# A nanobody on the strands and loops of a cyclophilin-like protein

The surface this nanobody covers is a stretch of strands and adjoining loops, where aromatic side chains lie among acidic and other polar ones. It belongs to a cyclophilin-like domain-containing protein from Gammaproteobacteria.

Target sequence: MKVNMKVNQQVYRIELSDTPAARAFAQTLPVTLKMDDLNRNEKFAELAQALPTREARAGTIHAGDIMLYGTQTLVVFYQTFSSDYRYTPLGKIVAPDGLEAGLGEGTAEVTFY

Starting nanobody: EVQLVESGGGLVQPGGSLTLSCAASGFTFSSYVMAWYRQAPGKKRELVAGITTGGSTAYMDSVKGRFTISRDNAKNSVYLQMNSLRAEDTAVYYCATNKYNSLELMRRPDFWDLWGQGTLVTVSS

A model of the two together, with the target as the first chain:
């Protein structure tokens, strides 16, 4: 299942997982979110509604991973690092090269469609 | 200078009550999310209670019904009323803040931008 993420003038392709959470996220599209920066490794935004969860310990997070924290916090990771936190995986950006620069510093306006 | 200063800790008997206060300065307090965390010896820092800018609250399960978080924007302060205290509540309690409003991310210690120095609560007979 494929969707797009647009930020500024750049478009990224996303491969969503074949899971209830990812299908529910896809059904909310198109959506534009004000995504805030956290820890210089991720952008996050609260979704309008909770999604079904199947949380697992993240282990190694990779740049381009897209996950759900809790029930309605969408997270786009732009760094690769280890995490002990639990997330519901949603999908991955197919070619995440330059993602940090594309997302920019601070808050970003991000459209999923 | 942005500061958070906790006060009100002390020694209390099991079943007793205590009120913690956290005074904030150097930022627009009403625009910030506030929380109380605690850390017992040998344990990780954990959320006790949080309160959003709009007044929504979150509590850890073991304190629900016993602890109440509140805020007074006129006094730039957040409070933790602690009732029915137990020995397991013994910990250093920390005030924390962030500008990003999130109930879910409150539970992550790495969410918080600024921490106070802490105030010790000892529950012992």
């Amino acid at each position: 299942m494929k969707v797009n993420m647009k930020v500024n003038q750049q478009v990224y392709r996303i491969e969503l997982s074949d899971t209830p959470a990812a299908r529910a996220f896809a059904q909310t599209l198109p959506v534009t979110l004000k995504m805030d920066d956290l820890n210089r490794n991720e952008k996050f935004a609260e979704l309008a509604q909770a999604l079904p969860t199947r949380e697992a310990r993240a282990g190694t997070i990779h740049a381009g991973d897209i996950m759900l924290y809790g029930t309605q916090t969408l997270v786009v990771f732009y760094q690769t690092f280890s995490s002990d936190y639990r997330y519901t995986p949603l999908g991955k950006i197919v070619a995440p090269d330059g993602l940090e620069a594309g997302l920019g510093e601070g808050t970003a306006e991000v459209t999923f469609y | 200078e942005v500061q958070l200063v906790e006060s009100g800790g002390g020694l209390v008997q099991p079943g007793g009550s205590l009120t913690l206060s956290c005074a904030a300065s150097g930022f627009t307090f009403s625009s910030y999310v506030m929380a109380w965390y605690r850390q017992a010896p040998g344990k990780k820092r954990e959320l006790v209670a949080g309160i959003t800018t709009g007044g929504s609250t979150a509590y850890m399960d073991s304190v629900k019904g016993r602890f109440t978080i509140s805020r007074d924007n006129a006094k730039n302060s957040v409070y933790l009323q602690m009732n029915s205290l137990r020995a397991e509540d013994t910990a250093v309690y920390y005030c924390a803040t962030n500008k990003y409003n999130s109930l879910e991310l409150m539970r992550r210690p790495d969410f918080w931008d600024l921490w106070g120095q802490g105030t010790l609560v000892t529950v012992s007979s």

Every structure here is computed, and every verdict on binding is a prediction rather than a measurement. Residues are numbered sequentially along each chain, not by an antibody scheme. Each step edits the current lead, the best design so far, and is judged against it.

## CDR3 and the aromatic surface

Step 1. What happens with glycine in place of Leu105, in the binder's CDR3 loop?

Prediction: Computed binding goes down sharply. Leucine rests against the target's Phe44, Tyr69 and Thr73, whereas the glycine variant has no reliable placement. Removing the side chain probably leaves this largely nonpolar patch uncovered.

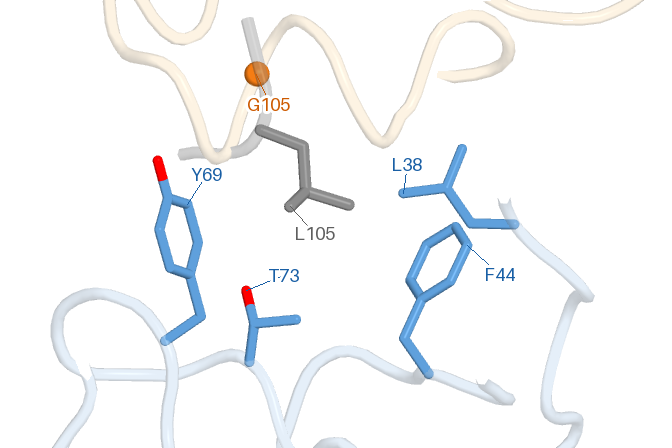
Glycine in place of Leu105 near target Phe44, Tyr69 and Thr73, with the old side chain gray, the new residue orange and target residues blue. Throughout, dashed lines are the polar contacts of just the one model drawn; the text counts only contacts that most of the models share.

Step 2. What about tyrosine in place of Arg107, also in CDR3?

Prediction: Computed binding falls a long way. Arginine only grazes the target's Tyr69, yet with tyrosine the complex becomes uncertain. So faint a contact does not explain the loss.

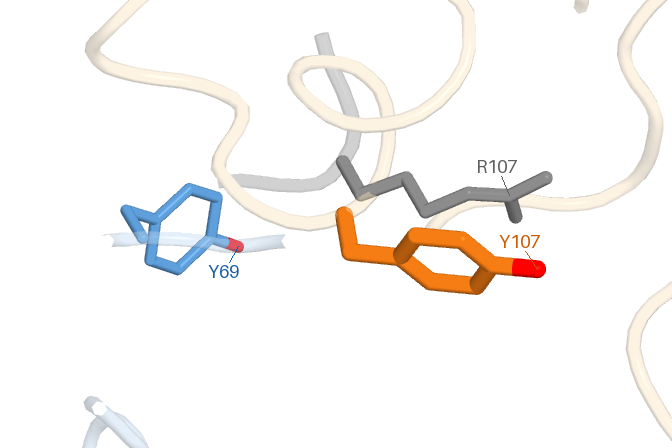
Tyrosine in place of Arg107, beside target Tyr69.

Step 3. How does CDR3 respond to lysine in place of Asp110?

Prediction: There is a large drop in computed binding. Aspartate hydrogen-bonds to the target's loop residues Asn39 and Tyr85 and leans on that tyrosine. Lysine yields no dependable arrangement, perhaps because its longer, positive side chain cannot accept hydrogen bonds.

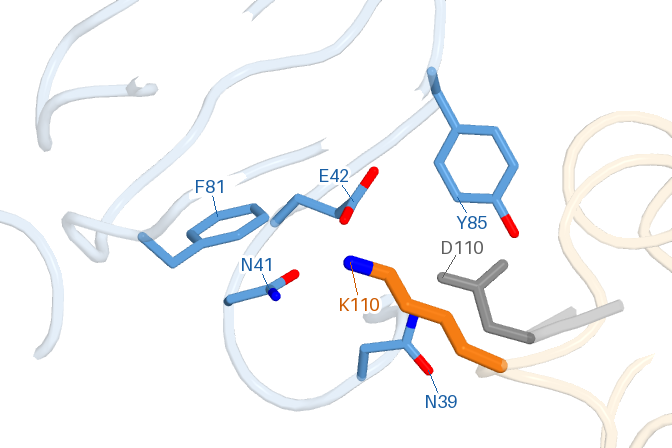
Lysine in place of Asp110, overlaid on the earlier pose near target Asn39 and Tyr85.

Step 4. What if CDR3 takes histidine in place of Arg108 and threonine in place of Asp110?

Prediction: Together they send computed binding far down. Arg108 forms a salt bridge with the target's Glu42, lies against Tyr69 and Tyr85, and hydrogen-bonds to Tyr87. The variant cannot be placed with confidence. Histidine, shorter and mostly neutral, seems ill suited to that role, but Asp110 is gone too, so neither edit can be singled out.

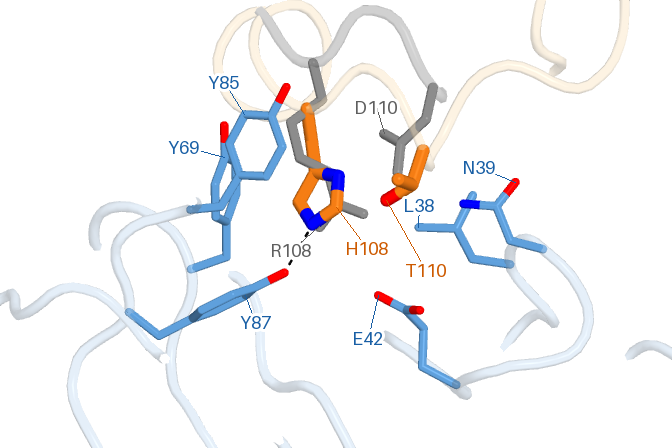
Histidine in place of Arg108 and threonine in place of Asp110, near target Asn39, Glu42 and Tyr85.

Step 5. What comes of a larger ring in CDR3, tryptophan in place of Tyr100?

Prediction: Computed binding goes down. Both rings sit against the target's Asp36 and Phe44, so the added bulk finds no new partner, and the contacts leave the decline unexplained.

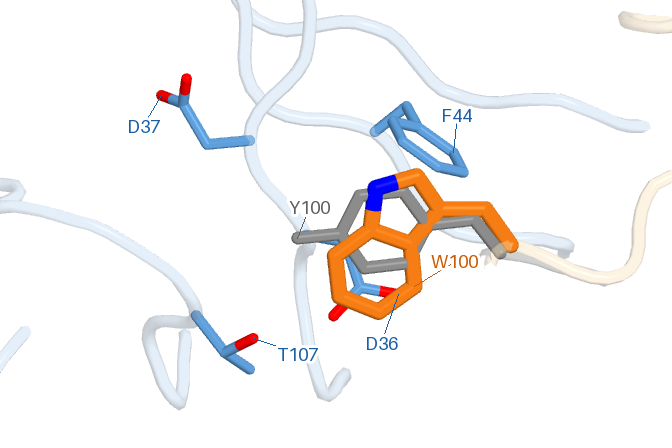
Tryptophan in place of Tyr100, near target Asp36 and Phe44.

## Around the target's Thr73

Step 6. How does isoleucine in place of Glu104, in CDR3, fare?

Prediction: Computed binding drops steeply. Glutamate lies along the target's Tyr69 and Gly70, hydrogen-bonding to the backbone of Thr71, Gln72 and Thr73 and to both threonine side chains. Isoleucine's hydrocarbon cannot make such bonds, which likely explains why no convincing complex emerges.

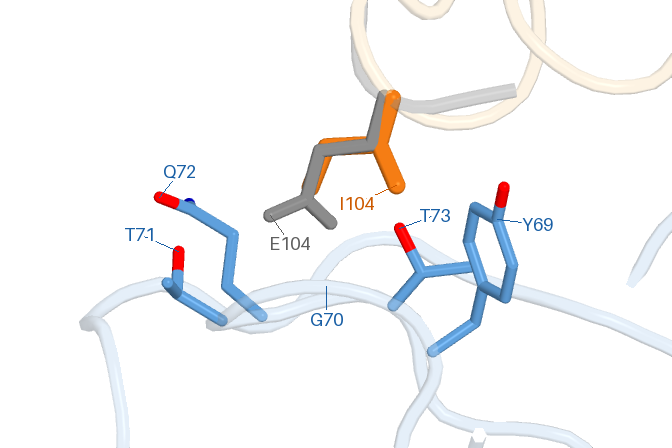
Isoleucine in place of Glu104, overlaid on the earlier pose beside target Tyr69 through Thr73.

Step 7. What about keeping the chemistry but shortening the reach, with aspartate in place of Glu104 and valine in place of Leu105?

Prediction: Down goes computed binding, by a wide margin. The binder's position is left in doubt. Aspartate may fall short of the target's loop, or valine of its Phe44 and Tyr69; the paired edits cannot tell us which.

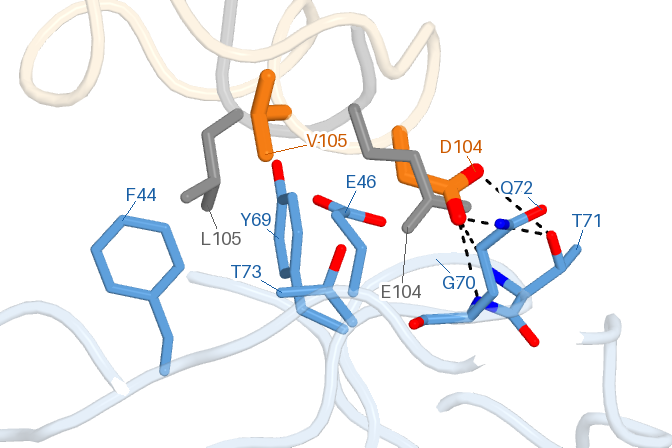
Aspartate in place of Glu104 and valine in place of Leu105, near target Phe44 and Tyr69 through Thr73.

Step 8. And alanine in place of Leu105, on its own?

Prediction: Computed binding ends up far lower. No trustworthy placement appears, and a methyl group is presumably too small to span the target's Phe44, Tyr69 and Thr73 as leucine does.

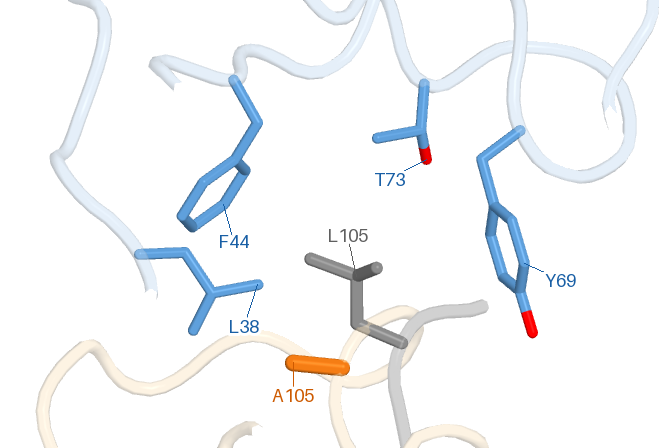
Alanine in place of Leu105, overlaid on the earlier pose near target Phe44, Tyr69 and Thr73.

Step 9. What does a longer side chain do, arginine in place of Leu105?

Prediction: It takes computed binding sharply down. Leucine's packing gives way to an unresolved complex, plausibly because a long, charged group suits the patch poorly. Taken with glycine and alanine, this suggests that both size and nonpolar character matter.

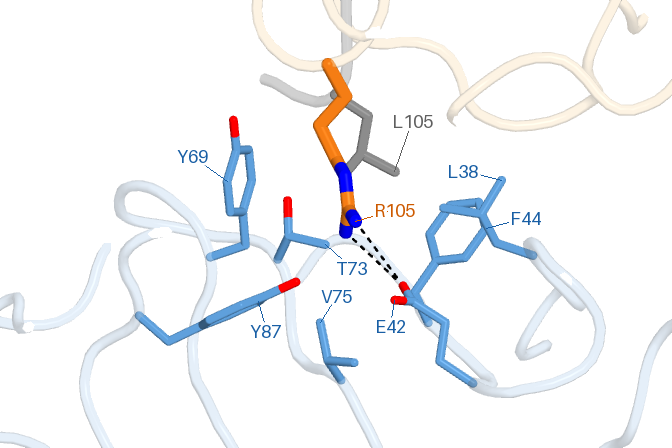
Arginine in place of Leu105, near target Leu38, Phe44 and Tyr69.

Step 10. What follows from asparagine in place of Ser102, in CDR3?

Prediction: Computed binding goes up greatly. Serine only brushes the target's Thr73, while asparagine hydrogen-bonds to it. The longer amide apparently reaches a partner that serine cannot fully engage. This variant becomes the current lead.

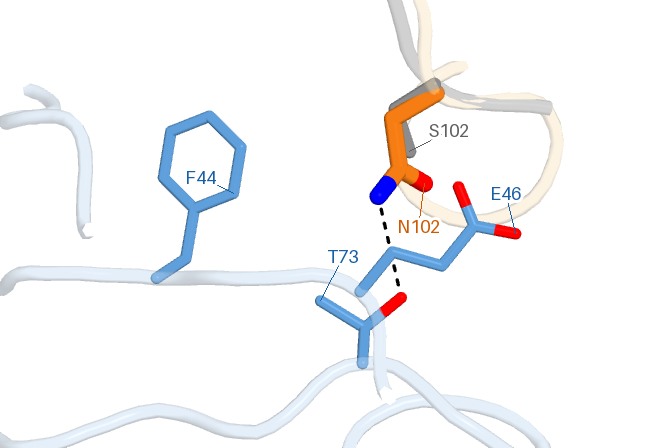
Asparagine in place of Ser102, near target Phe44, Glu46 and Thr73.

## CDR2 and the two flanks of CDR3

Step 11. What happens with arginine in place of Ser56 in CDR2, plus asparagine in place of Tyr100?

Prediction: The pair lowers computed binding. Ser56 has no lasting target contact, while Arg56 forms a salt bridge with the target's Glu46. Asn100 keeps the contact with target Phe44 and trades packing on Asp36 for a hydrogen bond to the Asp37 backbone. New polar contacts evidently guarantee no gain, and the cost cannot be assigned to either edit.

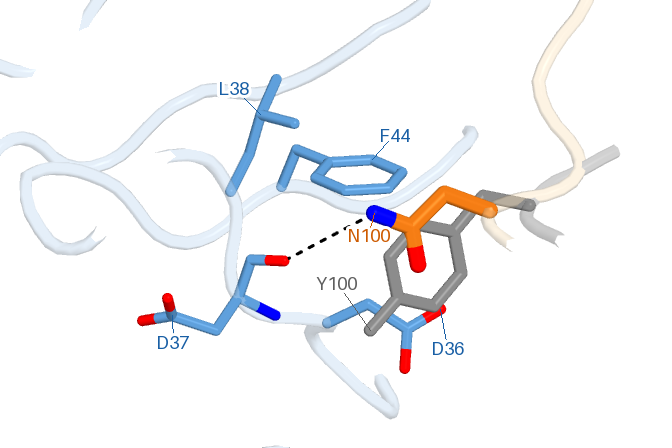
Asparagine in place of Tyr100, near target Asp36, Asp37 and Phe44.

Step 12. What about alanine in place of Asn98, early in CDR3?

Prediction: Computed binding rises. Asparagine skims the target's Leu38, and alanine makes no persistent contact, so the interface offers no clear reason. A smaller residue might help the loop settle. Ala98 joins Asn102 in the current lead.

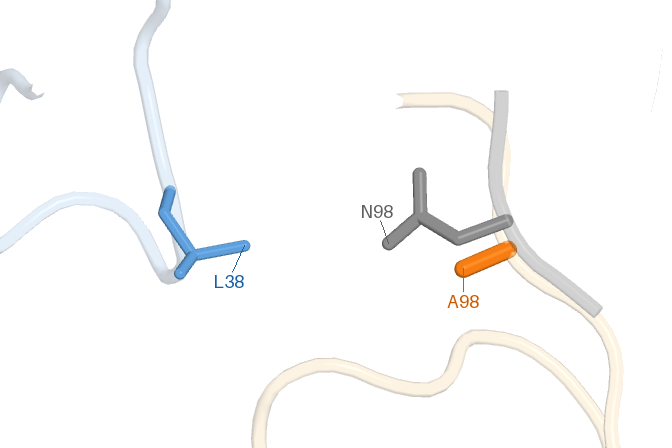
Alanine in place of Asn98, near target Leu38.

Step 13. How does glutamine in place of Asp110 compare?

Prediction: The fall in computed binding is large. In the current lead, Asp110 hydrogen-bonds through its backbone to the target's Asn39 and Tyr85, bonds to Asn39 through its side chain, and rests on Tyr85. Glutamine leaves the docking uncertain. As with lysine, extra length or the lost negative charge may be responsible.

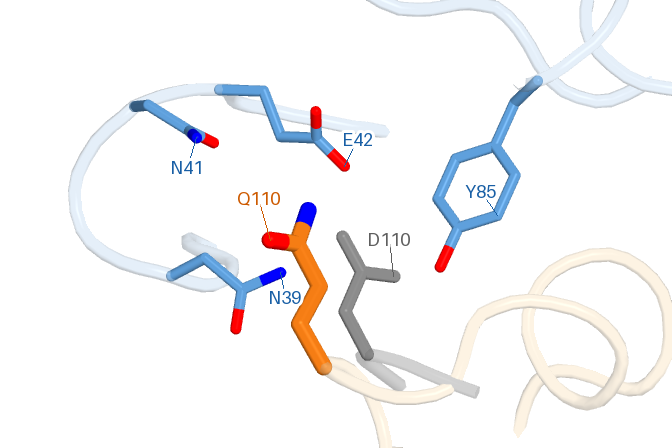
Glutamine in place of Asp110, overlaid on the earlier pose near target Asn39 and Tyr85.

Step 14. What if CDR2 carries serine in place of Thr52 and arginine in place of Ser56?

Prediction: Computed binding declines. Neither position holds a steady target contact before or after, and the binder's Asp110 loses its backbone hydrogen bond to target Tyr85, suggesting an indirect effect. Arg56 also features in step 11, which makes it a suspect, but it is not tested alone.

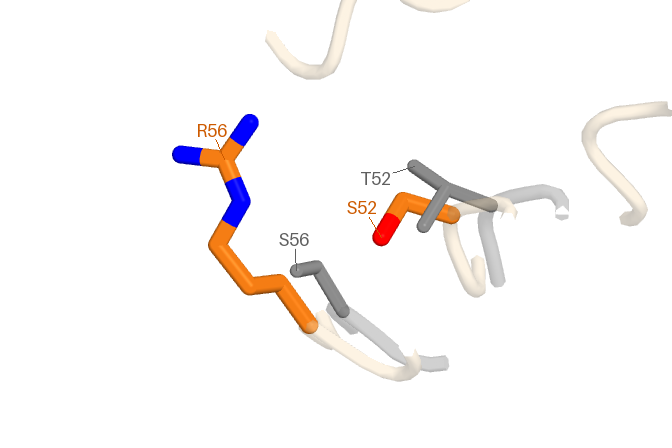
Serine in place of Thr52 and arginine in place of Ser56, with no target residue near enough to draw.

Step 15. What results from isoleucine in place of Ala58 in CDR2, together with asparagine in place of Tyr100?

Prediction: Computed binding goes up. Position 58 has no stable target contact in either form. In the current lead, Tyr100 already hydrogen-bonds to the target's Asp37 backbone; asparagine keeps that bond and the Phe44 contact while letting go of Asp36. The binder's Asn102 now also touches Phe44, perhaps helped by a smaller neighbor. Yet Asn100 accompanies a loss in step 11, and neither edit earns the credit alone. Both are carried forward.

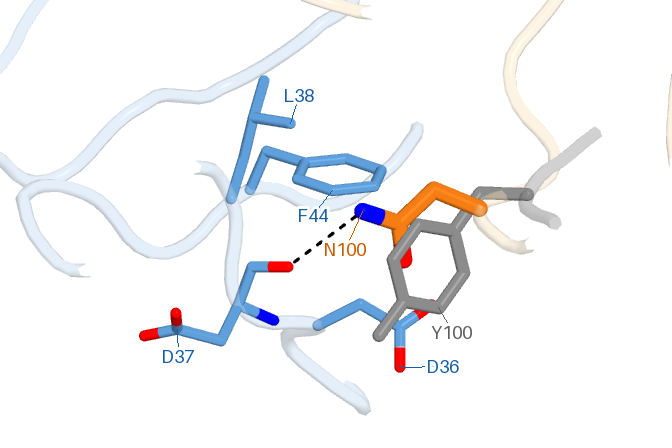
Asparagine in place of Tyr100, beside target Asp36, Asp37, Leu38 and Phe44.

Step 16. What about one positive charge for another, lysine in place of Arg108?

Prediction: Computed binding goes down heavily. Lysine retains the salt bridge to target Glu42, the packing against Tyr69 and Tyr85, and the hydrogen bond to Tyr87. However, the binder shifts, and its Asp110 loses the backbone bond to Tyr85. Arginine's broad, flat tip may set a geometry that lysine cannot reproduce.

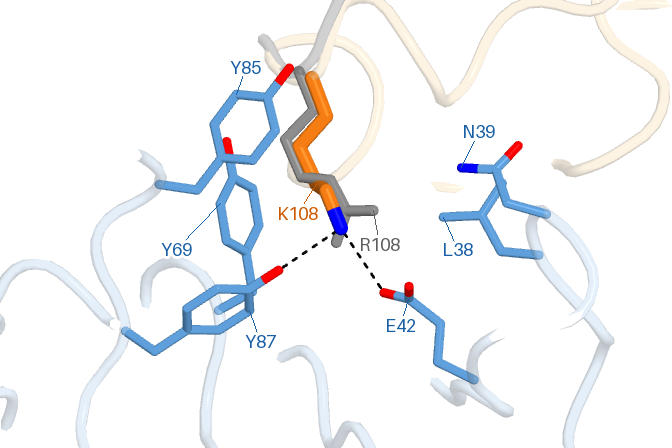
Lysine in place of Arg108, among target Glu42, Tyr69, Tyr85 and Tyr87.

## The interface as a whole

The best design comes from step 15 and carries Ile58, Ala98, Asn100 and Asn102. Its computed binding is far above that of the starting nanobody, and its interface is predicted with confidence.

Final nanobody: EVQLVESGGGLVQPGGSLTLSCAASGFTFSSYVMAWYRQAPGKKRELVAGITTGGSTIYMDSVKGRFTISRDNAKNSVYLQMNSLRAEDTAVYYCATAKNNNLELMRRPDFWDLWGQGTLVTVSS

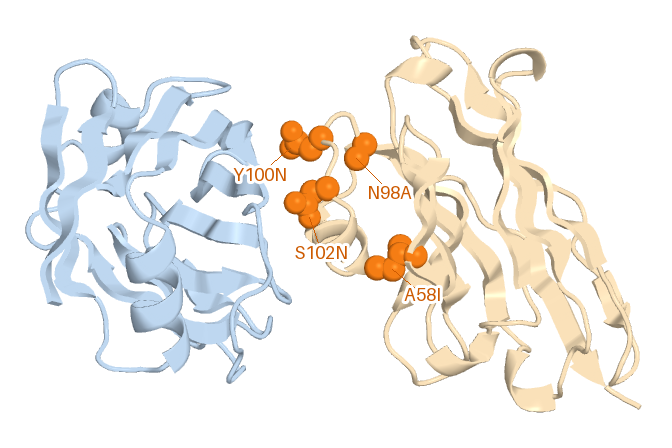
The final complex, with the target pale blue, the binder pale orange and side chains that differ from the start as orange spheres.

What does this target want? The predictions favor an interface carried by CDR3: glutamate at 104 to bond with the target's Thr71 to Thr73, leucine at 105 to cover Phe44 and Tyr69, arginine at 108 to meet Glu42 among the tyrosines, and a short, acidic aspartate at 110 beside Asn39 and Tyr85. They also favor asparagine's amide at 102, reaching target Thr73, and a small alanine at 98. Asn100 and Ile58 are supported only as a pair. The binder's Pro109 and Phe111 add packing against target Tyr85 and Leu38 respectively, though neither is varied.

The predictions argue against shrinking or charging position 105, making 104 nonpolar, enlarging the ring at 100, or putting lysine or glutamine at 110. They also warn against assuming that a light contact, like that of Arg107, is free to change, or that matching the charge is enough to replace Arg108.